The binder covered a helical surface of a fungal N-terminal domain-containing protein from Colletotrichum, where leucine and valine side chains lie among polar and charged ones. All structures and binding effects described here were computed, not observed in experiments.

Target sequence: MEAVSAAASVAGLLSVAGHVLNGLVKLNGFIQDLKEADERAQRLTAEAHLLSQTLLDFKSLLNTLDEKALDANRPFWVQHFAIFCSRLKDCNHDLDTWTESHRTGDGSSSKRRKIMDGMTNKKGRDISEMESKLARHRSQIVLDMNTINT

Starting minibinder, 93 residues: MSKEFLEKAKEIIEELKEAQEKGDKERVRELLKELDKATAEIIQKVQDDDAKLRIAMKLYYAAAIVNRSLEKMDPDELKRKIERIEELVKELE

Modelled complex:
């Protein structure tokens, strides 16, 4: 516990937030190839966009933090930043899991066509479930930012 | 360090303007995908620059959103969206 500084916790958060942003770029790259789920793809793209804006705001807020002020209440901040980091890692895991499940359909010269032609109600529900997951993650990050500002 | 990809983005912007003026939506779609590839590379290279990262993410999603709604977009709206994209590329300089 006392081996982890508040500054090191902030650096970890910034790193994981960057990984989530890269995950959102990968997600959007896959969505761009979807045609049959146009409305659901639009909503997922919009939610990913909102989450990226929130993550950028979160990173900006973290960069404004004064190391001396954090050290004045180090146990509190180390504990909370660890929780925030865990939530961002969960978000990154959801992104990786989704992207990997859609990547496993690749294997031939017609792989993009097979994905588009093979879309089922299950794929449509997967897109909608991912939109909901990103919305929940965005809401959690907003709450984390409120904790920092309080 | 991202100058190579930024110069590519500028070339794509000029081709986008030409395609938009001709009403060639298929060309616009292809160019927006190329722009997204270049912007993704810029994002990777500016991770430690908050200001440039924010602009690069805005650029990325501006292009992605246009590409997603291109079929229903009228020519005047497309022109405005491309002008916005160009402004974002210039801000990355």
């Amino acid at each position: 516990m006392e081996a982890v500084s508040a500054a090191a916790s902030v650096a970890g958060l910034l790193s994981v937030a960057g990984h989530v942003l890269n995950g959102l770029v990968k997600l959007n790259g896959f969505i761009q190839d979807l045609k049959e789920a146009d409305e659901r793809a639009q909503r997922l793209t919009a939610e990913a966009h909102l989450l990226s804006q929130t993550l950028l705001d979160f990173k900006s807020l973290l960069n404004t933090l004064d190391e001396k002020a954090l050290d004045a209440n180090r146990p509190f901040w180390v504990q909370h930043f660890a929780i925030f980091c865990s939530r961002l890692k969960d978000c990154n895991h959801d992104l990786d899991t989704w992207t990997e499940s859609h990547r496993t359909g690749d294997g031939s010269s017609s792989k993009r066509r097979k994905i588009m032609d093979g879309m089922t109600n299950k794929k449509g529900r997967d897109i909608s479930e991912m939109e909901s997951k990103l919305a929940r993650h965005r809401s959690q990050i907003v709450l984390d930012m409120n904790t920092i500002n309080t | 360090m991202s100058k190579e990809f930024l110069e590519k983005a500028k070339e794509i912007i000029e081709e986008l303007k030409e395609a938009q003026e001709k009403g060639d939506k298929e060309r616009v779609r292809e160019l927006l995908k190329e722009l997204d590839k270049a912007t993704a590379e810029i994002i990777q290279k500016v991770q430690d620059d908050d200001a440039k990262l924010r602009i690069a993410m805005k650029l990325y999603y501006a292009a992605a959103i246009v590409n997603r709604s291109l079929e229903k977009m009228d020519p005047d709206e497309l022109k405005r969206k491309i002008e916005r994209i160009e402004e974002l590329v210039k801000e990355l300089e």

The binder's third helix made most of the contacts. Its Leu53, Met57, Tyr60 and Tyr61 lay across a patch including target Val25, Asn28, His49 and Leu56, with its Asp50 and Arg68 toward either end. Each trial was made on the baseline, meaning the best design up to that point.

## Trial 1: Y61F

The Y61F variant was predicted to bind the target better, and became the baseline. Like the tyrosine, binder Phe61 lay against target Asn28, Ala48 and His49, but it exchanged Thr45 for Leu24. Binder Lys58 also reached target Gln53. Removing the hydroxyl probably let the ring settle more comfortably into a partly nonpolar site.

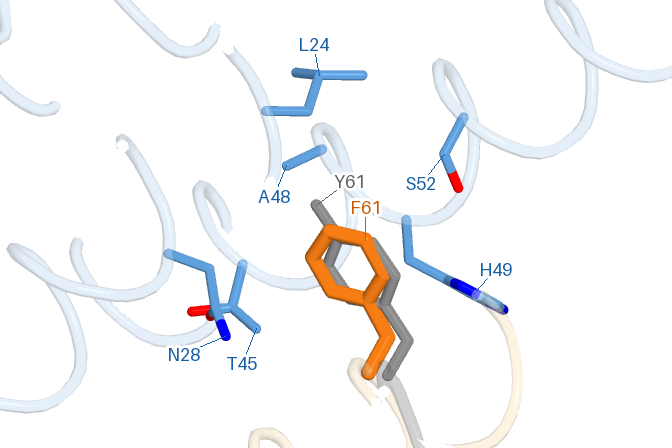
Y61F, with the old side chain gray, the new one orange, and target residues including Leu24, Asn28, Ala48 and His49 blue. Here and below, any dashes link polar atoms that lie close in one sampled model; the text counts only contacts that most of the models share.

## Trial 2: R54Q/Y60L

For R54Q/Y60L, predicted binding was far lower. Binder Arg54 had formed a salt bridge with target Asp57 and a hydrogen bond to the Leu56 backbone, while binder Tyr60 had engaged target Val25 and Asn28. Neither replacement held a lasting contact, and the binder shifted. Either loss could have been responsible.

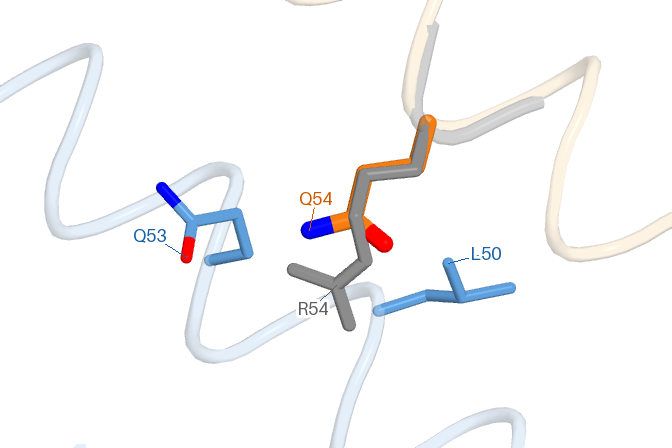
R54Q near target Leu50 and Gln53, with the old binder superimposed on the new pose.

## Trial 3: M57Y/Y60K

Due to M57Y/Y60K, the modelled interaction was severely undermined. Binder Met57 had spanned target Val25 and Leu56, with the binder's Tyr60 ring also covering Val25. The variant could not be placed reliably, so its contacts offered no explanation, though both changes brought more polar groups to a hydrophobic patch.

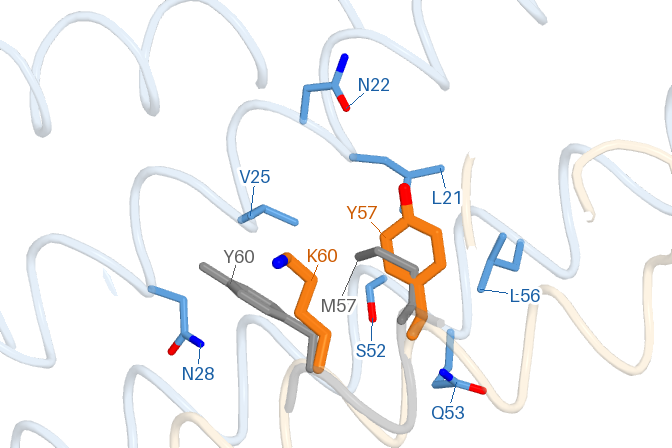
M57Y/Y60K with target Leu21, Val25, Asn28 and Leu56.

## Trial 4: R54E/F61D

The R54E/F61D variant was expected to bind far worse, and no dependable arrangement emerged. In the baseline geometry, binder Glu54 would face the like charge of target Asp57, while binder Asp61 would put a carboxylate where a ring had covered target Ala48 and His49. Both were plausible penalties.

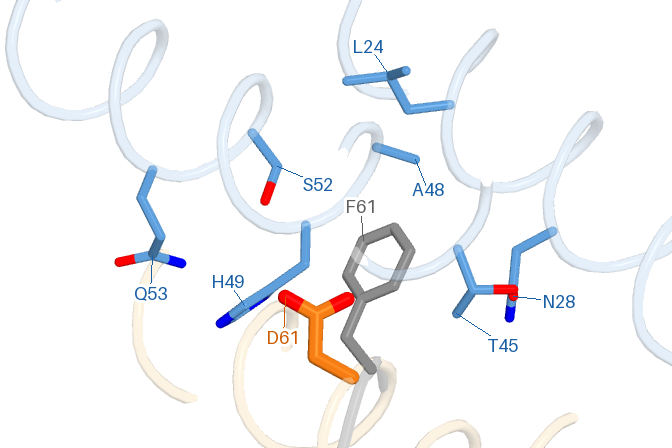
F61D near target Asn28, Ala48 and His49, with the variant superimposed on the earlier pose.

## Trial 5: M57Q

For M57Q, computed binding was much lower. This change alone left the binder's placement uncertain. Glutamine is close to methionine in size, so the likely problem was polarity: an amide between target Val25 and Leu56 would give up water without finding hydrogen-bond partners on those side chains.

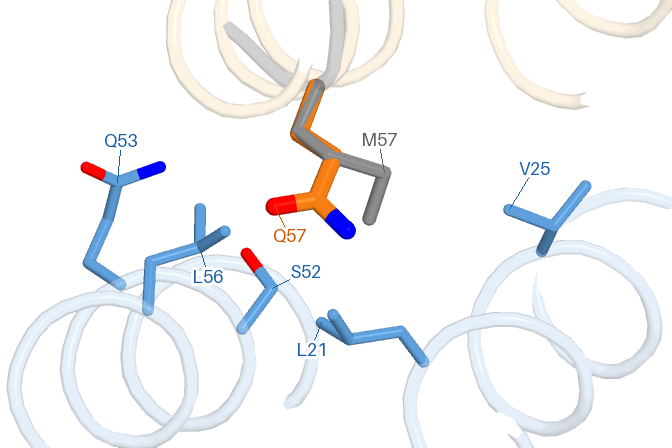
M57Q near target Leu21, Val25 and Leu56, with the variant overlaid on the earlier pose.

## Trial 6: L53W/Y60T

With L53W/Y60T, the predicted interaction was greatly weakened, and the binder sat differently. Its residue 53 moved from target Leu56 to Ser52, and its residue 60 left target Val25 and Asn28 to hydrogen-bond with Lys59. Tryptophan's bulk, the missing tyrosine ring, or both may have disfavored the original fit.

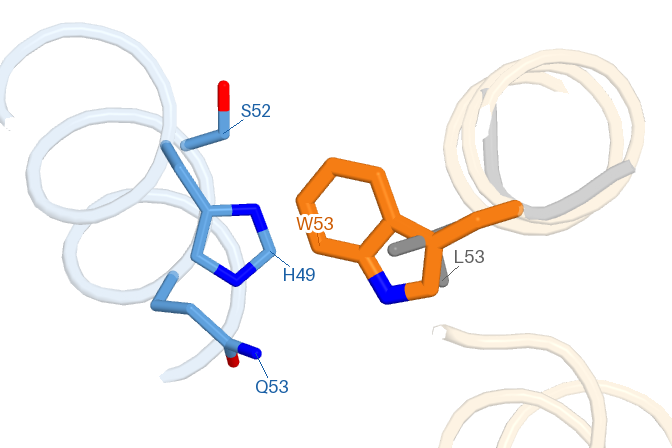
L53W near target His49, Ser52 and Gln53, with the old binder overlaid on the new pose.

## Trial 7: D36N/R68E

The D36N/R68E variant was predicted to bind better, and both changes joined Y61F in the baseline. Binder Arg68 had hydrogen-bonded to the target backbone at Ile31, Leu34 and Glu36; Glu68 instead rested on target Thr45 and bonded through its own backbone to target Gln42. On the binder's second helix, residue 36 lost its hydrogen bond to target Gln32, while binder Lys33 picked up that glutamine. Binder Gln47 also met target Gly18. The gain could not be assigned to either change alone.

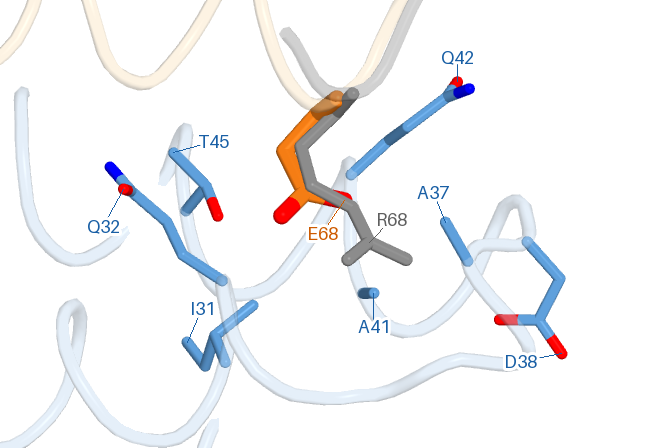
R68E with target Ile31, Gln32, Gln42 and Thr45.

## Trial 8: L53V/E68Q

For L53V/E68Q, modelled binding was lower. Binder Leu53 had leaned on target Leu56 and Lys59, whereas the shorter valine only grazed Leu21 and Leu56. Binder Gln68 gained a hydrogen bond to target Thr45 but lost the backbone bond to Gln42. Thinner packing, including lost contacts from binder Lys33 and Gln47, may have outweighed the gains.

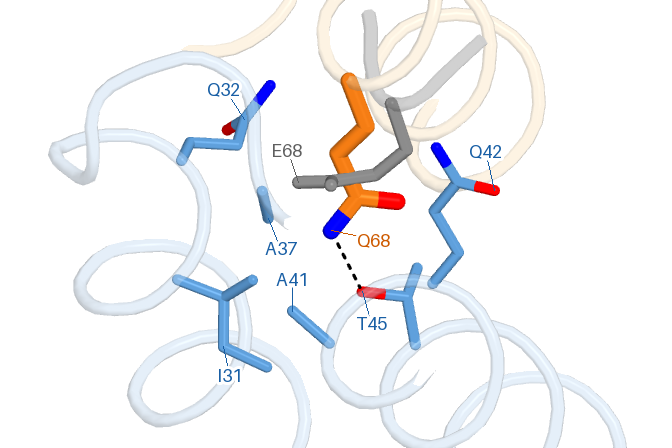
E68Q with target Ile31, Gln42 and Thr45.

## Trial 9: F61I/I65L

Due to F61I/I65L, the computed interaction was badly undermined. Binder residue 65 touched target His49 both before and after. Binder Ile61, however, gave up the ring's contacts with target Asn28, Ala48 and His49 and merely brushed Ser52 and Gln53. A branched side chain seemed a poor substitute for a flat ring, although it was not tested alone.

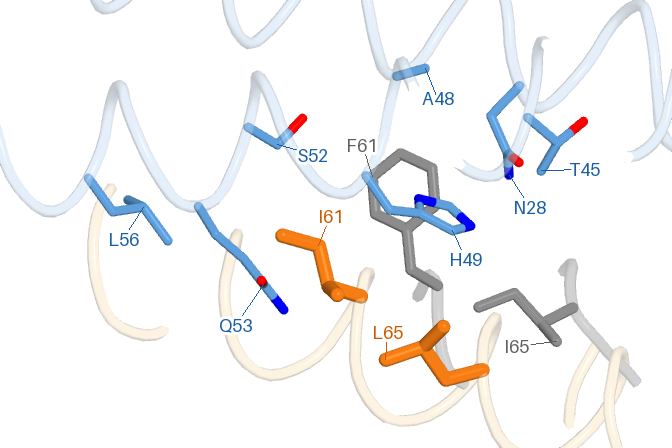
F61I/I65L with target Asn28, Ala48, His49, Ser52 and Gln53.

## Trial 10: I43Y/A64Y

The I43Y/A64Y variant was expected to bind much worse. Binder Ile43 had only skimmed target Asn22 and Val25, as binder Ala64 had target Asn28, Gln32 and Thr45. With tyrosines there, no trustworthy complex emerged. Light contact need not mean spare room, and one or both rings may have crowded the interface.

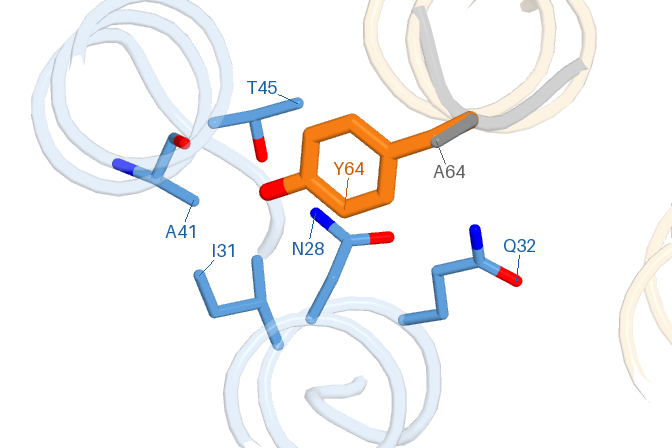
A64Y near target Asn28, Gln32 and Thr45, with the variant superimposed on the earlier pose.

## Trial 11: F61Q

For F61Q, predicted binding fell steeply. Binder Gln61 kept hold of target His49 but lost Asn28 and Ala48, and binder Lys33 and Ile65 lost contacts too. This single change suggested that the site needed a broad, nonpolar face, which a flexible amide could not supply.

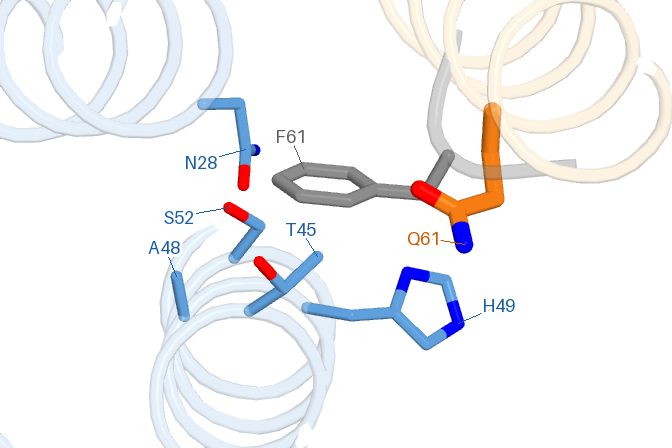
F61Q with target Asn28, Ala48 and His49.

## Trial 12: R54W

With R54W, the modelled interaction was sharply weakened. Binder Trp54 still lay against target Leu56 and Asp57, but the salt bridge to Asp57 disappeared, along with hydrogen bonds to target Ser60 and the Leu56 backbone. Packing, even with additions elsewhere, apparently could not replace arginine's charge and hydrogen-bond donors.

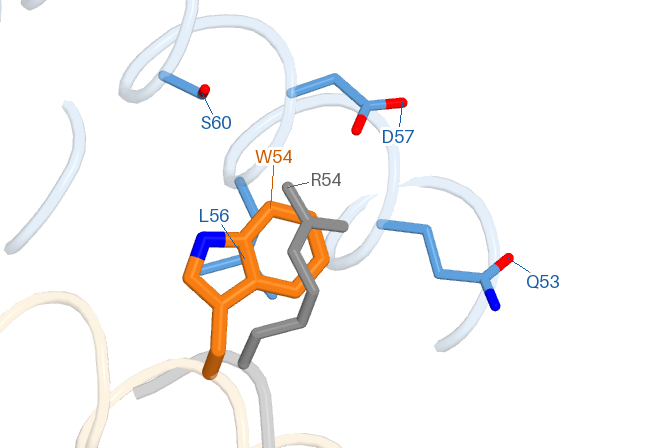
R54W with target Gln53, Leu56, Asp57 and Ser60.

## Trial 13: N67R/E68L

The N67R/E68L variant was predicted to bind better and became the baseline. Binder Asn67 had scarcely reached target Gln32, whereas the longer arginine lay along it and formed a hydrogen bond. Binder Leu68 kept the backbone bond to target Gln42 and nestled among Ile31, Gln32, Gln42 and Thr45, whose carbon-rich portions plausibly suited leucine. The backbone of binder Ala64 also bonded to target Gln32, which binder Lys33 released, and binder Asp50 formed a salt bridge with target Lys59. Either change, or both, could have driven the improvement.

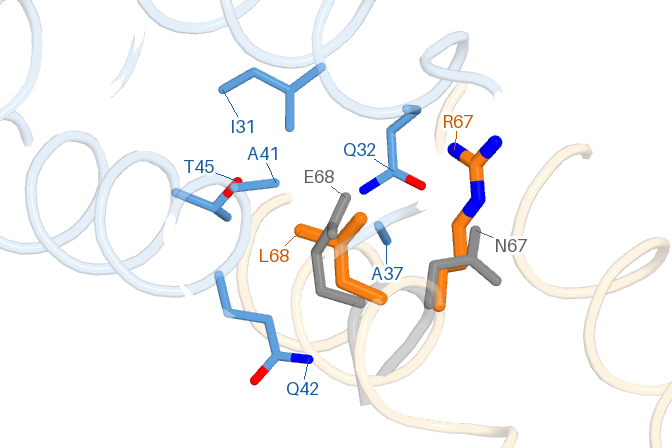
N67R/E68L with target Ile31, Gln32, Gln42 and Thr45.

## Trial 14: M57F

For M57F, computed binding was about steady, and the baseline kept methionine. Binder Phe57 preserved the contacts with target Val25 and Leu56 and added Leu21 and Ser52, but binder Leu53 lost target Leu21. The ring seemed to redistribute hydrophobic packing without improving it.

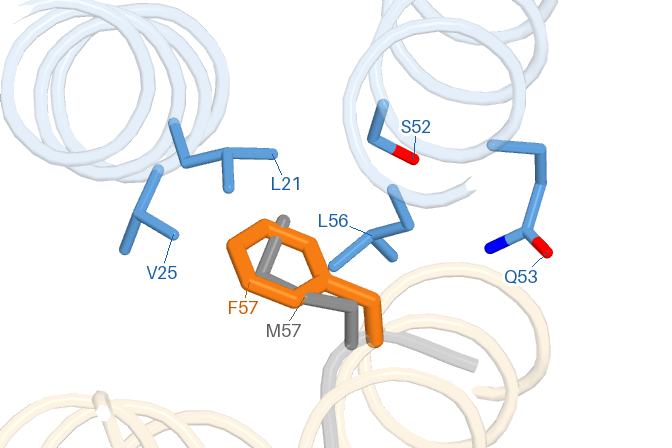
M57F with target Leu21, Val25, Ser52 and Leu56.

## Trial 15: M57Y/L68H

Due to M57Y/L68H, the predicted interaction was undermined. Binder Tyr57 retained target Val25 and Leu56 and reached Leu21, while binder His68 lost target Gln32 and the backbone bond to Gln42. Binder Gln47 and Asp50 also lost polar links, though others formed on the second helix. Burying the tyrosine hydroxyl or replacing leucine with a more polar ring could each have carried a cost.

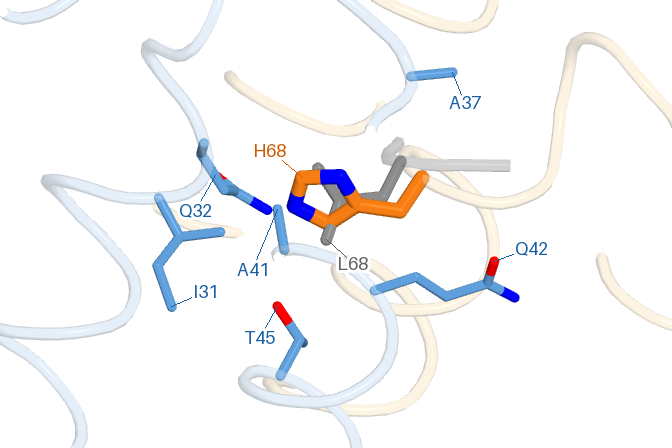
L68H with target Ile31, Gln32, Gln42 and Thr45.

## Trial 16: Y60H

The Y60H variant was expected to bind about equally well, and was not carried forward. Binder His60 still covered target Val25 and hydrogen-bonded to Asn28, although tyrosine's bond to the Val25 backbone was gone. A smaller polar ring appeared sufficient, perhaps helped by binder Ile43 closing onto target Val25.

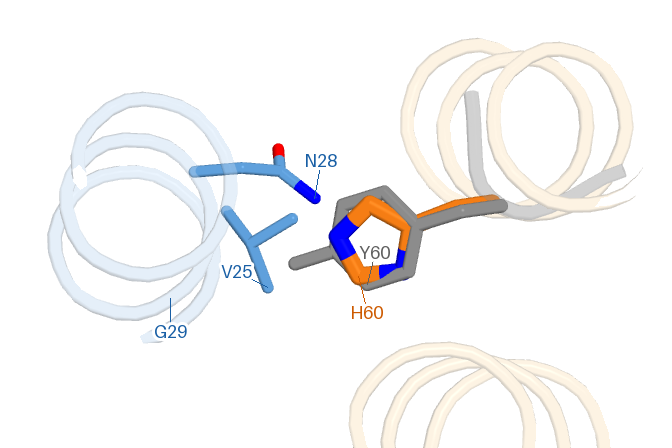
Y60H with target Val25, Asn28 and Gly29.

## Trial 17: D50G

For D50G, modelled binding was essentially unchanged, and the baseline stood. Binder Asp50 had made a salt bridge with target Lys59 and a hydrogen bond to Asn63, and glycine kept neither. Such bonds at the edge of an interface may contribute little because water competes for them.

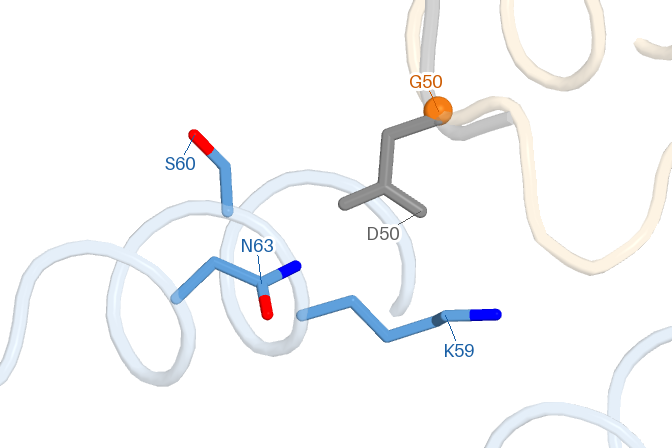
D50G with target Lys59, Ser60 and Asn63.

## The best design and what the target favors

The best design came from trial 13. It carried D36N/Y61F/N67R/R68L relative to the start and was predicted to bind far better, with a confidently modelled interface.

Final sequence: MSKEFLEKAKEIIEELKEAQEKGDKERVRELLKELNKATAEIIQKVQDDDAKLRIAMKLYFAAAIVRLSLEKMDPDELKRKIERIEELVKELE

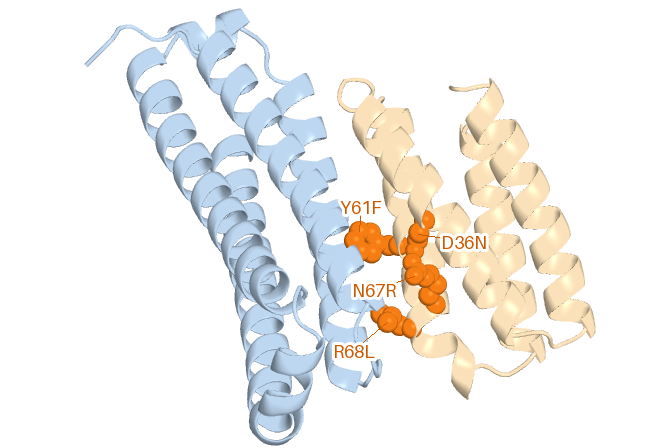
The whole final complex, with the target pale blue, the binder pale orange, and side chains that differ from the start as orange spheres.

The predictions favor an interface carried by the binder's third helix. At its center they favor hydrophobic methionine or phenylalanine at binder position 57, over target Val25 and Leu56, and phenylalanine at 61, against target Asn28, Ala48 and His49. Beside these, they favor arginine at binder position 54, paired with target Asp57, and a hydrogen-bonding ring, tyrosine or histidine, at 60. Binder Leu53, Arg67 and Leu68 are also favored, though on the evidence of paired changes only, while binder Asp50 appears dispensable.

The predictions argue against glutamine at binder position 57 or 61 and against trading Arg54 for uncharged bulk. Less certainly, they also discourage removing the ring at 60 or introducing tyrosines together at 43 and 64.